Client: The target is a DUF302 domain-containing protein from Sulfuriferula: MKNLILALFLSYSAASMAADTNEFSHIYQTQGDFETVRDSIVSSVEGRGLKINHINHISEMLARTGKDLGASKEVYLNAEQIEFCSATLSRSMMEADPTNIMVCPYSIAVYNLPAQPNMIYVSYRKPPVVKARSSREIFKQVEQLLNDIITEGIDLSK

The starting design is a 78-residue minibinder: NEEYERRAREQMEEALRQVPLWAPLSDDELRQHYRKLFRKLIDALDAMSPAEREAQLAVLKEIALLFFAEIKRRKAAR

Modelled complex:
């Protein structure tokens, strides 16, 4: 039952996604409006039974502090970071190596830019590349979870 | 324990029956209602046994699909 529902979501998301990457992030993009895409990512996280620890309101912080700094450039139109853990994956990685505490919480950012308000970027922070096999295996599961959250969320938003 | 699970299951079923009542809500009212509702239903899942949680997760996902379909319908009507 559970696997059939997950398979249906995954099949839809694979057809519509573009992703990019750099040293620290995977970046997806979709057409839409910020609030709908942000809400769909939140729902995708919470629908997996994961609790959101915090949402950082980055564009609001930059706008607020920019007035004090005399900065006039609007970097983002909207930007929020969604922070959460998985009790299972987080326990596994910290049991494997307690220094892996630095991989939590996981982070997904949703943002749009002033020039293209209807182009919504969704990005996750990549876990580090490490030599220890047990950590690498768990970090692959973390990346799979983040990818599944984002692709399902983008699909829900359409 | 069993009474606790039954109350959580009833919350899920009641939430699904309230979906038609979304029609008079503004977009902002609907988003706020949905976020509160969805979180409440997630908390109800925590009260369930693993087997019951699996069965009720499908209901939660259906509610999410209905919400985003309604938002899409409202955008198309503009």
């Amino acid at each position: 039952m559970k696997n059939l529902i997950l398979a249906l979501f995954l099949s839809y998301s694979a057809a519509s996604m573009a992703a990019d990457t750099n040293e620290f992030s995977h970046i997806y993009q979709t057409q839409g409006d910020f609030e709908t895409v942000r809400d769909s990512i939140v729902s995708s996280v919470e629908g997996r039974g994961l609790k959101i620890n915090h949402i950082n309101h980055i564009s609001e912080m930059l706008a607020r502090t920019g007035k004090d700094l005399g900065a006039s450039k609007e970097v983002y139109l909207n930007a929020e970071q969604i922070e959460f853990c998985s009790a299972t994956l987080s326990r596994s990685m910290m049991e494997a190596d307690p220094t892996n505490i630095m991989v939590c919480p996981y982070s997904i950012a949703v943002y749009n830019l002033p020039a293209q308000p209807n182009m919504i970027y969704v990005s996750y922070r990549k876990p580090p590349v490490v030599k220890a096999r047990s950590s690498r295996e768990i970090f692959k599961q973390v990346e799979q979870l983040l990818n599944d959250i984002i692709t399902e969320g983008i699909d829900l938003s359409k | 324990n069993e009474e606790y699970e039954r109350r959580a299951r009833e919350q899920m079923e009641e939430a699904l029956r309230q979906v038609p009542l979304w029609a008079p809500l503004s977009d902002d009212e609907l988003r706020q209602h949905y976020r509160k509702l969805f979180r409440k239903l997630i908390d109800a899942l925590d009260a369930m046994s693993p087997a019951e949680r699996e069965a009720q997760l499908a209901v939660l996902k259906e509610i999410a699909l209905l919400f985003f379909a309604e938002i899409k319908r409202r955008k198309a009507a503009r």

How does it sit?

Consultant: All structures and binding outcomes here come from computation, not measurement. On binder helix 2, Arg31 and Arg35 form salt bridges with target Asp39, while Phe38 and Ile42 rest against target Glu46. On helix 3, Phe68 lies across target Thr36, Asp39, Ser40, Ser43 and Leu156, and Lys75 pairs with target Asp33.

Client: What do the binder mutations R31E, K61W and K75H do?

Consultant: This variant scores far below the start, with no reliable placement. Arg31 and Lys75 paired with target aspartates, and Lys61 touched target Phe9. Glutamate probably repels that acidic patch, though the three effects cannot be separated.

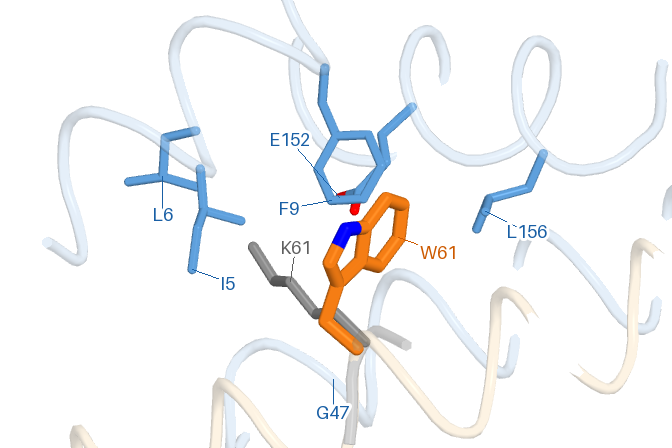
K61W overlaid on the starting pose near target Phe9, with the old side chain gray, the new orange and target residues blue. Here and below, any dashes link polar atoms that lie close in one sampled model; a bond that most other predictions lack is treated as absent in the text.

Client: And E54V with L65P?

Consultant: It scores about level with the start, which remains the current lead. Neither residue at 54 holds a contact. Pro65 loses target Phe9 but keeps target Leu156, which binder Ala64 now touches too.

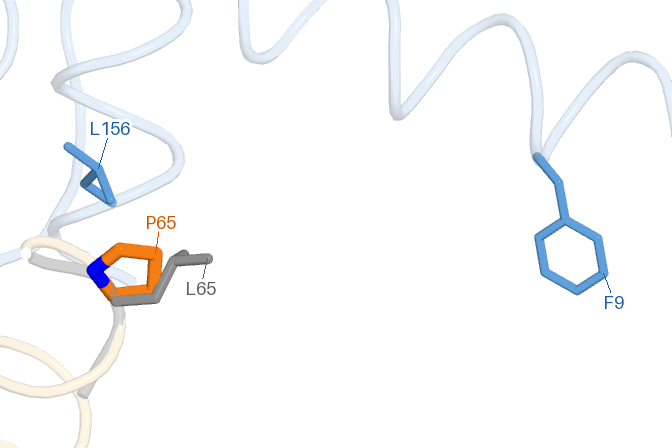
L65P beside target Phe9 and Leu156.

Client: What about K72W?

Consultant: That is expected to reduce affinity. Lys72 hydrogen-bonded to the backbone of target Lys158. A bulky indole may fit poorly there, but the variant's pose is uncertain.

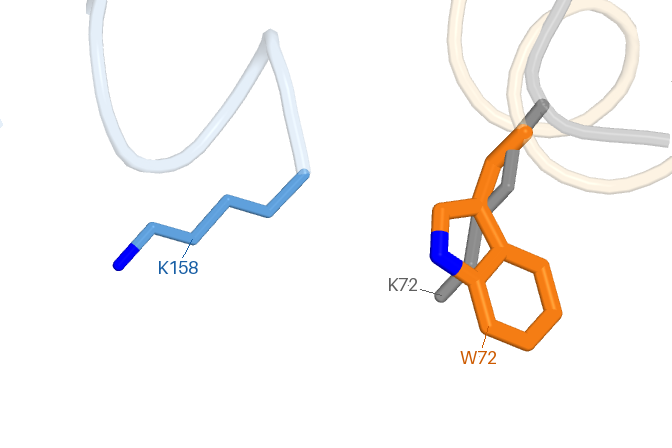
K72W near target Lys158.

Client: R31K with K61I?

Consultant: The pair scores far below the current lead and has no dependable pose. Lysine keeps the charge but may not reproduce arginine's bonds to both target Thr36 and Asp39. Replacing binder Lys61 could equally be responsible.

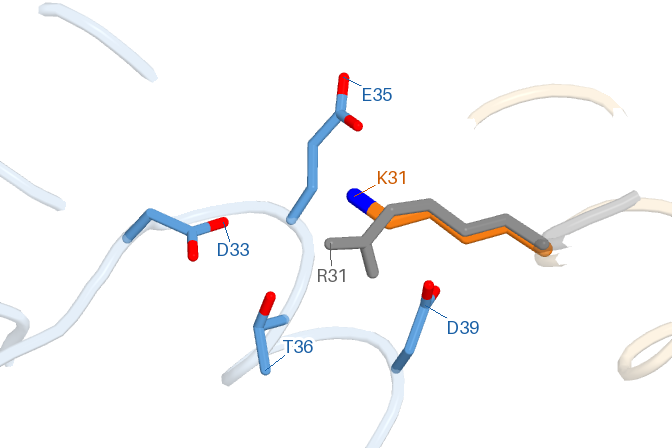
R31K overlaid on the earlier pose near target Glu35, Thr36 and Asp39.

Client: How does F68L fare?

Consultant: It scores far above the start and becomes the current lead. Leucine gives up target Thr36 but retains phenylalanine's other partners. The binder shifts: Arg35 escapes the like charge of target Arg38 and pairs with target Glu46, while Ile42 reaches target Gly49. Despite lost hydrogen bonds at binder Arg31 and Tyr34, the smaller side chain seems to seat the helices better.

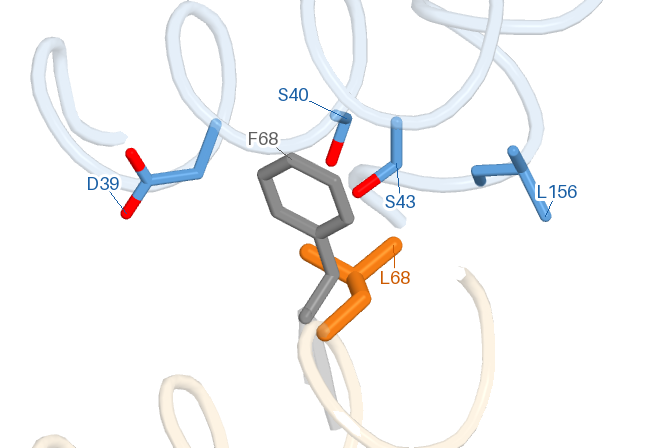
F68L, with the old binder overlaid on the new pose, near target Asp39, Ser40, Ser43 and Leu156.

Client: K61V and L65R?

Consultant: They are expected to reduce affinity greatly. In the current lead, Lys61 pairs with target Glu152 and Leu65 touches target Leu156. Valine cannot form that salt bridge, but without a trustworthy pose the explanation stays tentative.

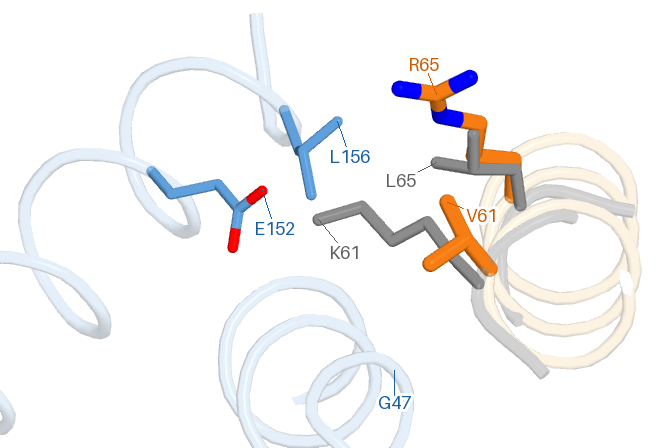
K61V and L65R overlaid on the earlier pose near target Glu152 and Leu156.

Client: What of F38M with I71L?

Consultant: This variant scores above the current lead and replaces it. Met38 still lies against target Glu46, Leu71 meets target Asp39 where isoleucine only grazed it, and binder Arg39 gains target Lys51. Either mutation might improve the fit.

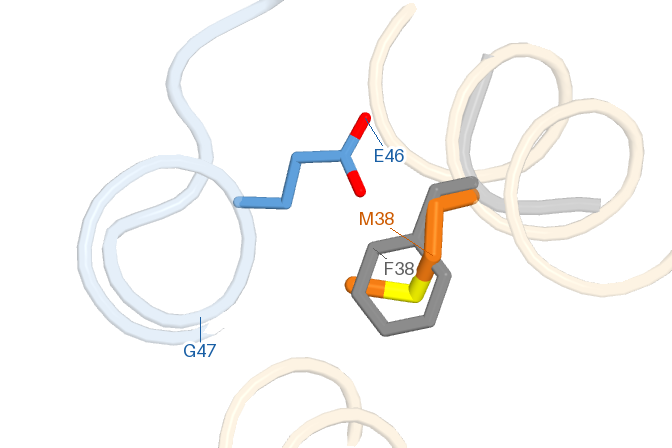
F38M beside target Glu46 and Gly47.

Client: L41Q, A47K and A64R?

Consultant: Predicted affinity is about unchanged, so none is kept. Binder positions 41 and 47 make no lasting contact. Arg64 keeps target Ser43 and adds target Gly47 and a salt bridge to target Glu152, yet these bring no evident net benefit.

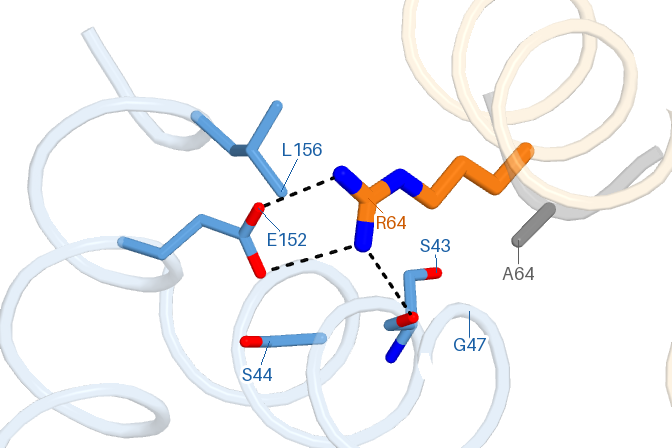
A64R among target Ser43, Gly47 and Glu152.

Client: How about L16R, R39Q and L65K?

Consultant: Together they are expected to enhance affinity, and all carry forward. Position 16 stays off the interface, Gln39 leaves target Lys51, and Lys65 leaves target Leu156. The benefit may be indirect: binder Tyr34 hydrogen-bonds to target Ser43 again, Lys61 bonds to the backbone of target Gly47, and Phe67 meets target Asp39.

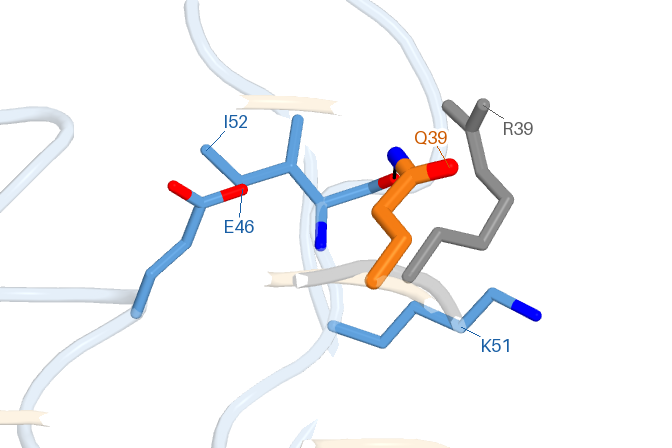
R39Q near target Glu46, Lys51 and Ile52.

Client: R35F, F67L and K75Y?

Consultant: That combination scores below the current lead. The aromatic replacements find new contacts but forfeit salt bridges to target Glu46 and Asp33, and Leu67 loses target Asp39. Positive charges probably suit this acidic surface better.

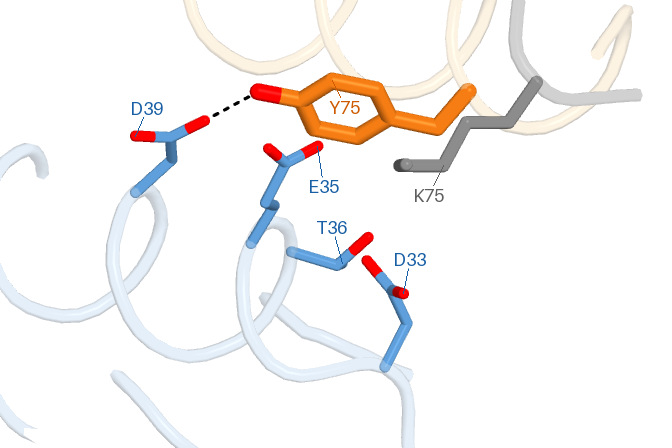
K75Y near target Asp33, Glu35, Thr36 and Asp39.

Client: And L57V with L71F?

Consultant: These are expected to reduce affinity. Leu57 rested on target Arg48, which the shorter valine hardly reaches, while position 71 only brushes target Asp39 either way. Binder Lys61 also loses its hydrogen bond, suggesting a looser helix 3.

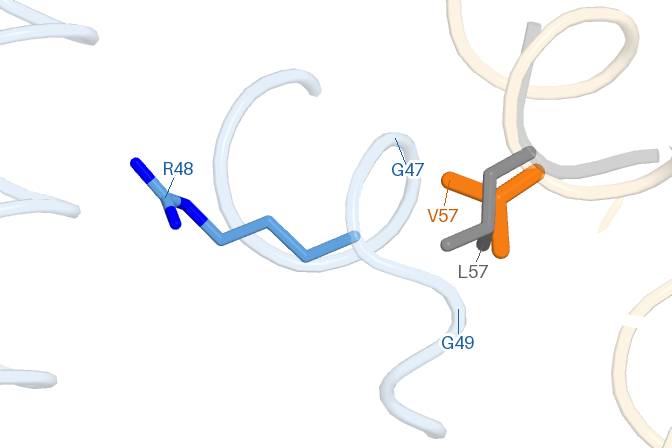
L57V beside target Gly47, Arg48 and Gly49.

Client: M38Y, K61L and A64D?

Consultant: The variant scores far below the current lead and cannot be placed reliably. Met38 touched target Glu46, and Ala64 target Ser43. Leucine lacks Lys61's hydrogen-bonding amine, and Asp64 might repel target Glu152.

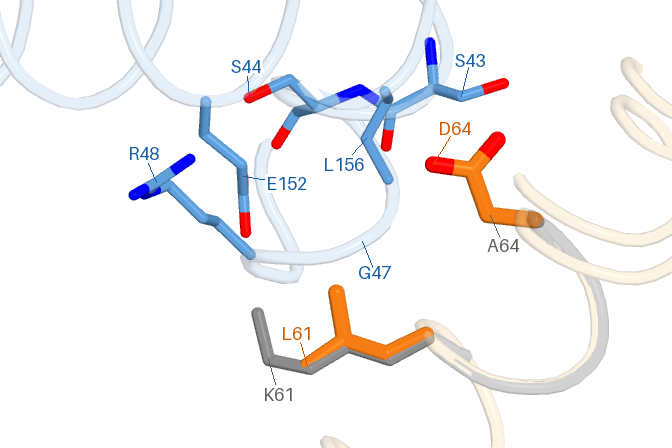
K61L and A64D overlaid on the earlier pose near target Ser43, Gly47 and Glu152.

Client: What happens with I42V, L60F and K61M?

Consultant: They score below the current lead. Val42 loses target Glu46, and Met61 cannot donate the hydrogen bond to target Gly47. New packing, Phe60 on target Gly49 and Met61 on target Leu156, apparently fails to compensate.

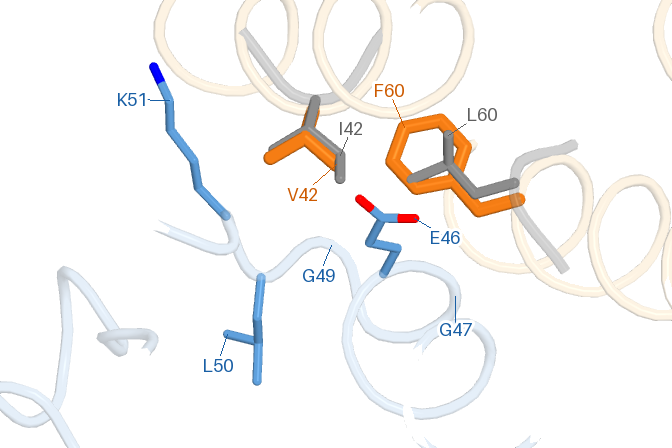
I42V and L60F near target Glu46, Gly47, Gly49 and Lys51.

Client: Y34L, M38R and K75Q?

Consultant: This set is expected to reduce affinity. Leu34 loses the hydrogen bond to target Ser43, and Gln75 trades the salt bridge with target Asp33 for a hydrogen bond to target Thr36. Those losses may outweigh binder Arg38's new pairing with target Glu46.

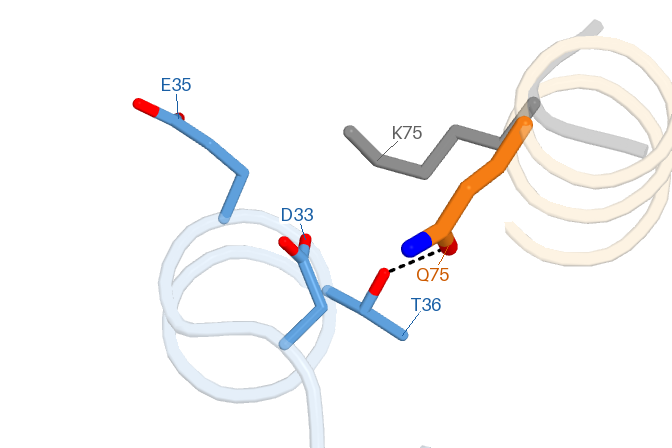
K75Q beside target Asp33 and Thr36.

Client: I42S, L57Q and K75N?

Consultant: These score far below the current lead. Ser42 and Gln57 hydrogen-bond to the target backbone, but serine sheds most of isoleucine's packing, Asn75 loses the salt bridge, and binder Lys61 leaves target Gly47 for target Glu152. The new polar bonds seem a poor exchange.

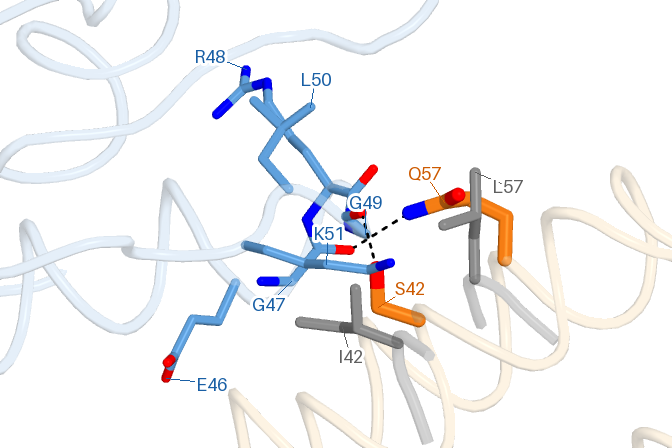
I42S and L57Q along target Glu46 through Lys51.

Client: What about R31A with K61T?

Consultant: They are expected to reduce affinity sharply. Alanine loses Arg31's salt bridges to target Glu35 and Asp39, and binder Phe67 leaves that aspartate. Thr61 still bonds to target Gly47, which points toward position 31, although neither mutation is isolated.

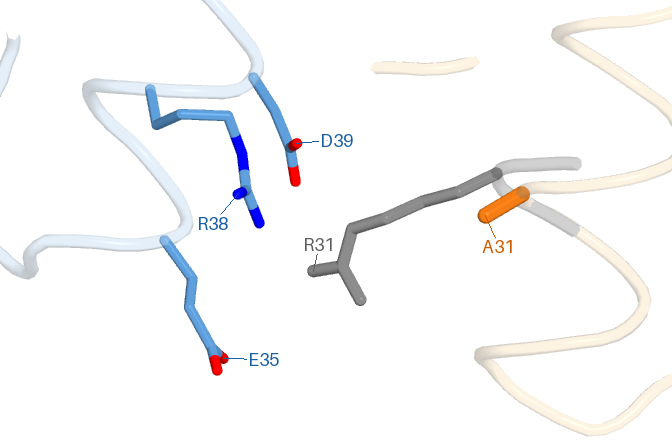
R31A near target Glu35, Arg38 and Asp39.

Client: Which design ranks highest overall?

Consultant: The one carrying L16R, F38M, R39Q, L65K, F68L and I71L scores far above the start, with a confidently predicted interface: NEEYERRAREQMEEARRQVPLWAPLSDDELRQHYRKLMQKLIDALDAMSPAEREAQLAVLKEIAKLFLAELKRRKAAR

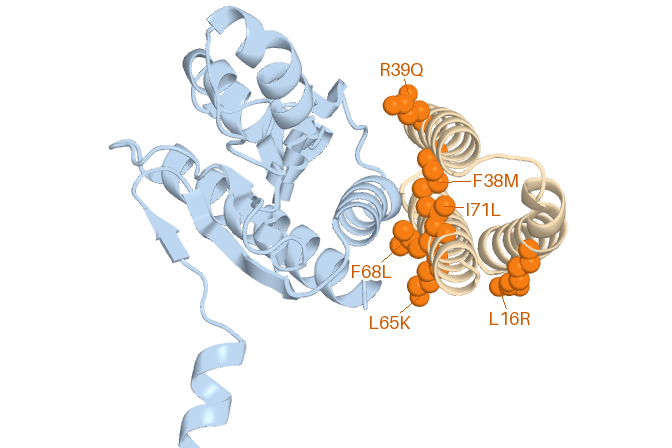
The final complex, with the target pale blue, the binder pale orange and mutated side chains as orange spheres.

Client: So what does this target want from a binder?

Consultant: The predictions favor positive side chains facing its acids: Arg31 for target Glu35 and Asp39, Arg35 for target Glu46, and Lys75 for target Asp33. They also favor hydrogen-bond donors: Tyr34 for target Ser43, and Lys61 and Lys72 for the target backbone. Every variant replacing Lys61 scores lower, though always with accompanying mutations.

For packing, they favor medium-sized nonpolar residues, most clearly leucine over phenylalanine at 68, against target Ser40, Ser43 and Leu156. Combined mutations also support Met38, Ile42 and Leu57 along target Glu46 through Lys51.

They argue against tryptophan at 72 and, less directly, against acids at 31 or 64, shorter or polar residues at 42 and 57, and giving up the salt bridges at 31, 35 and 75 for other contacts.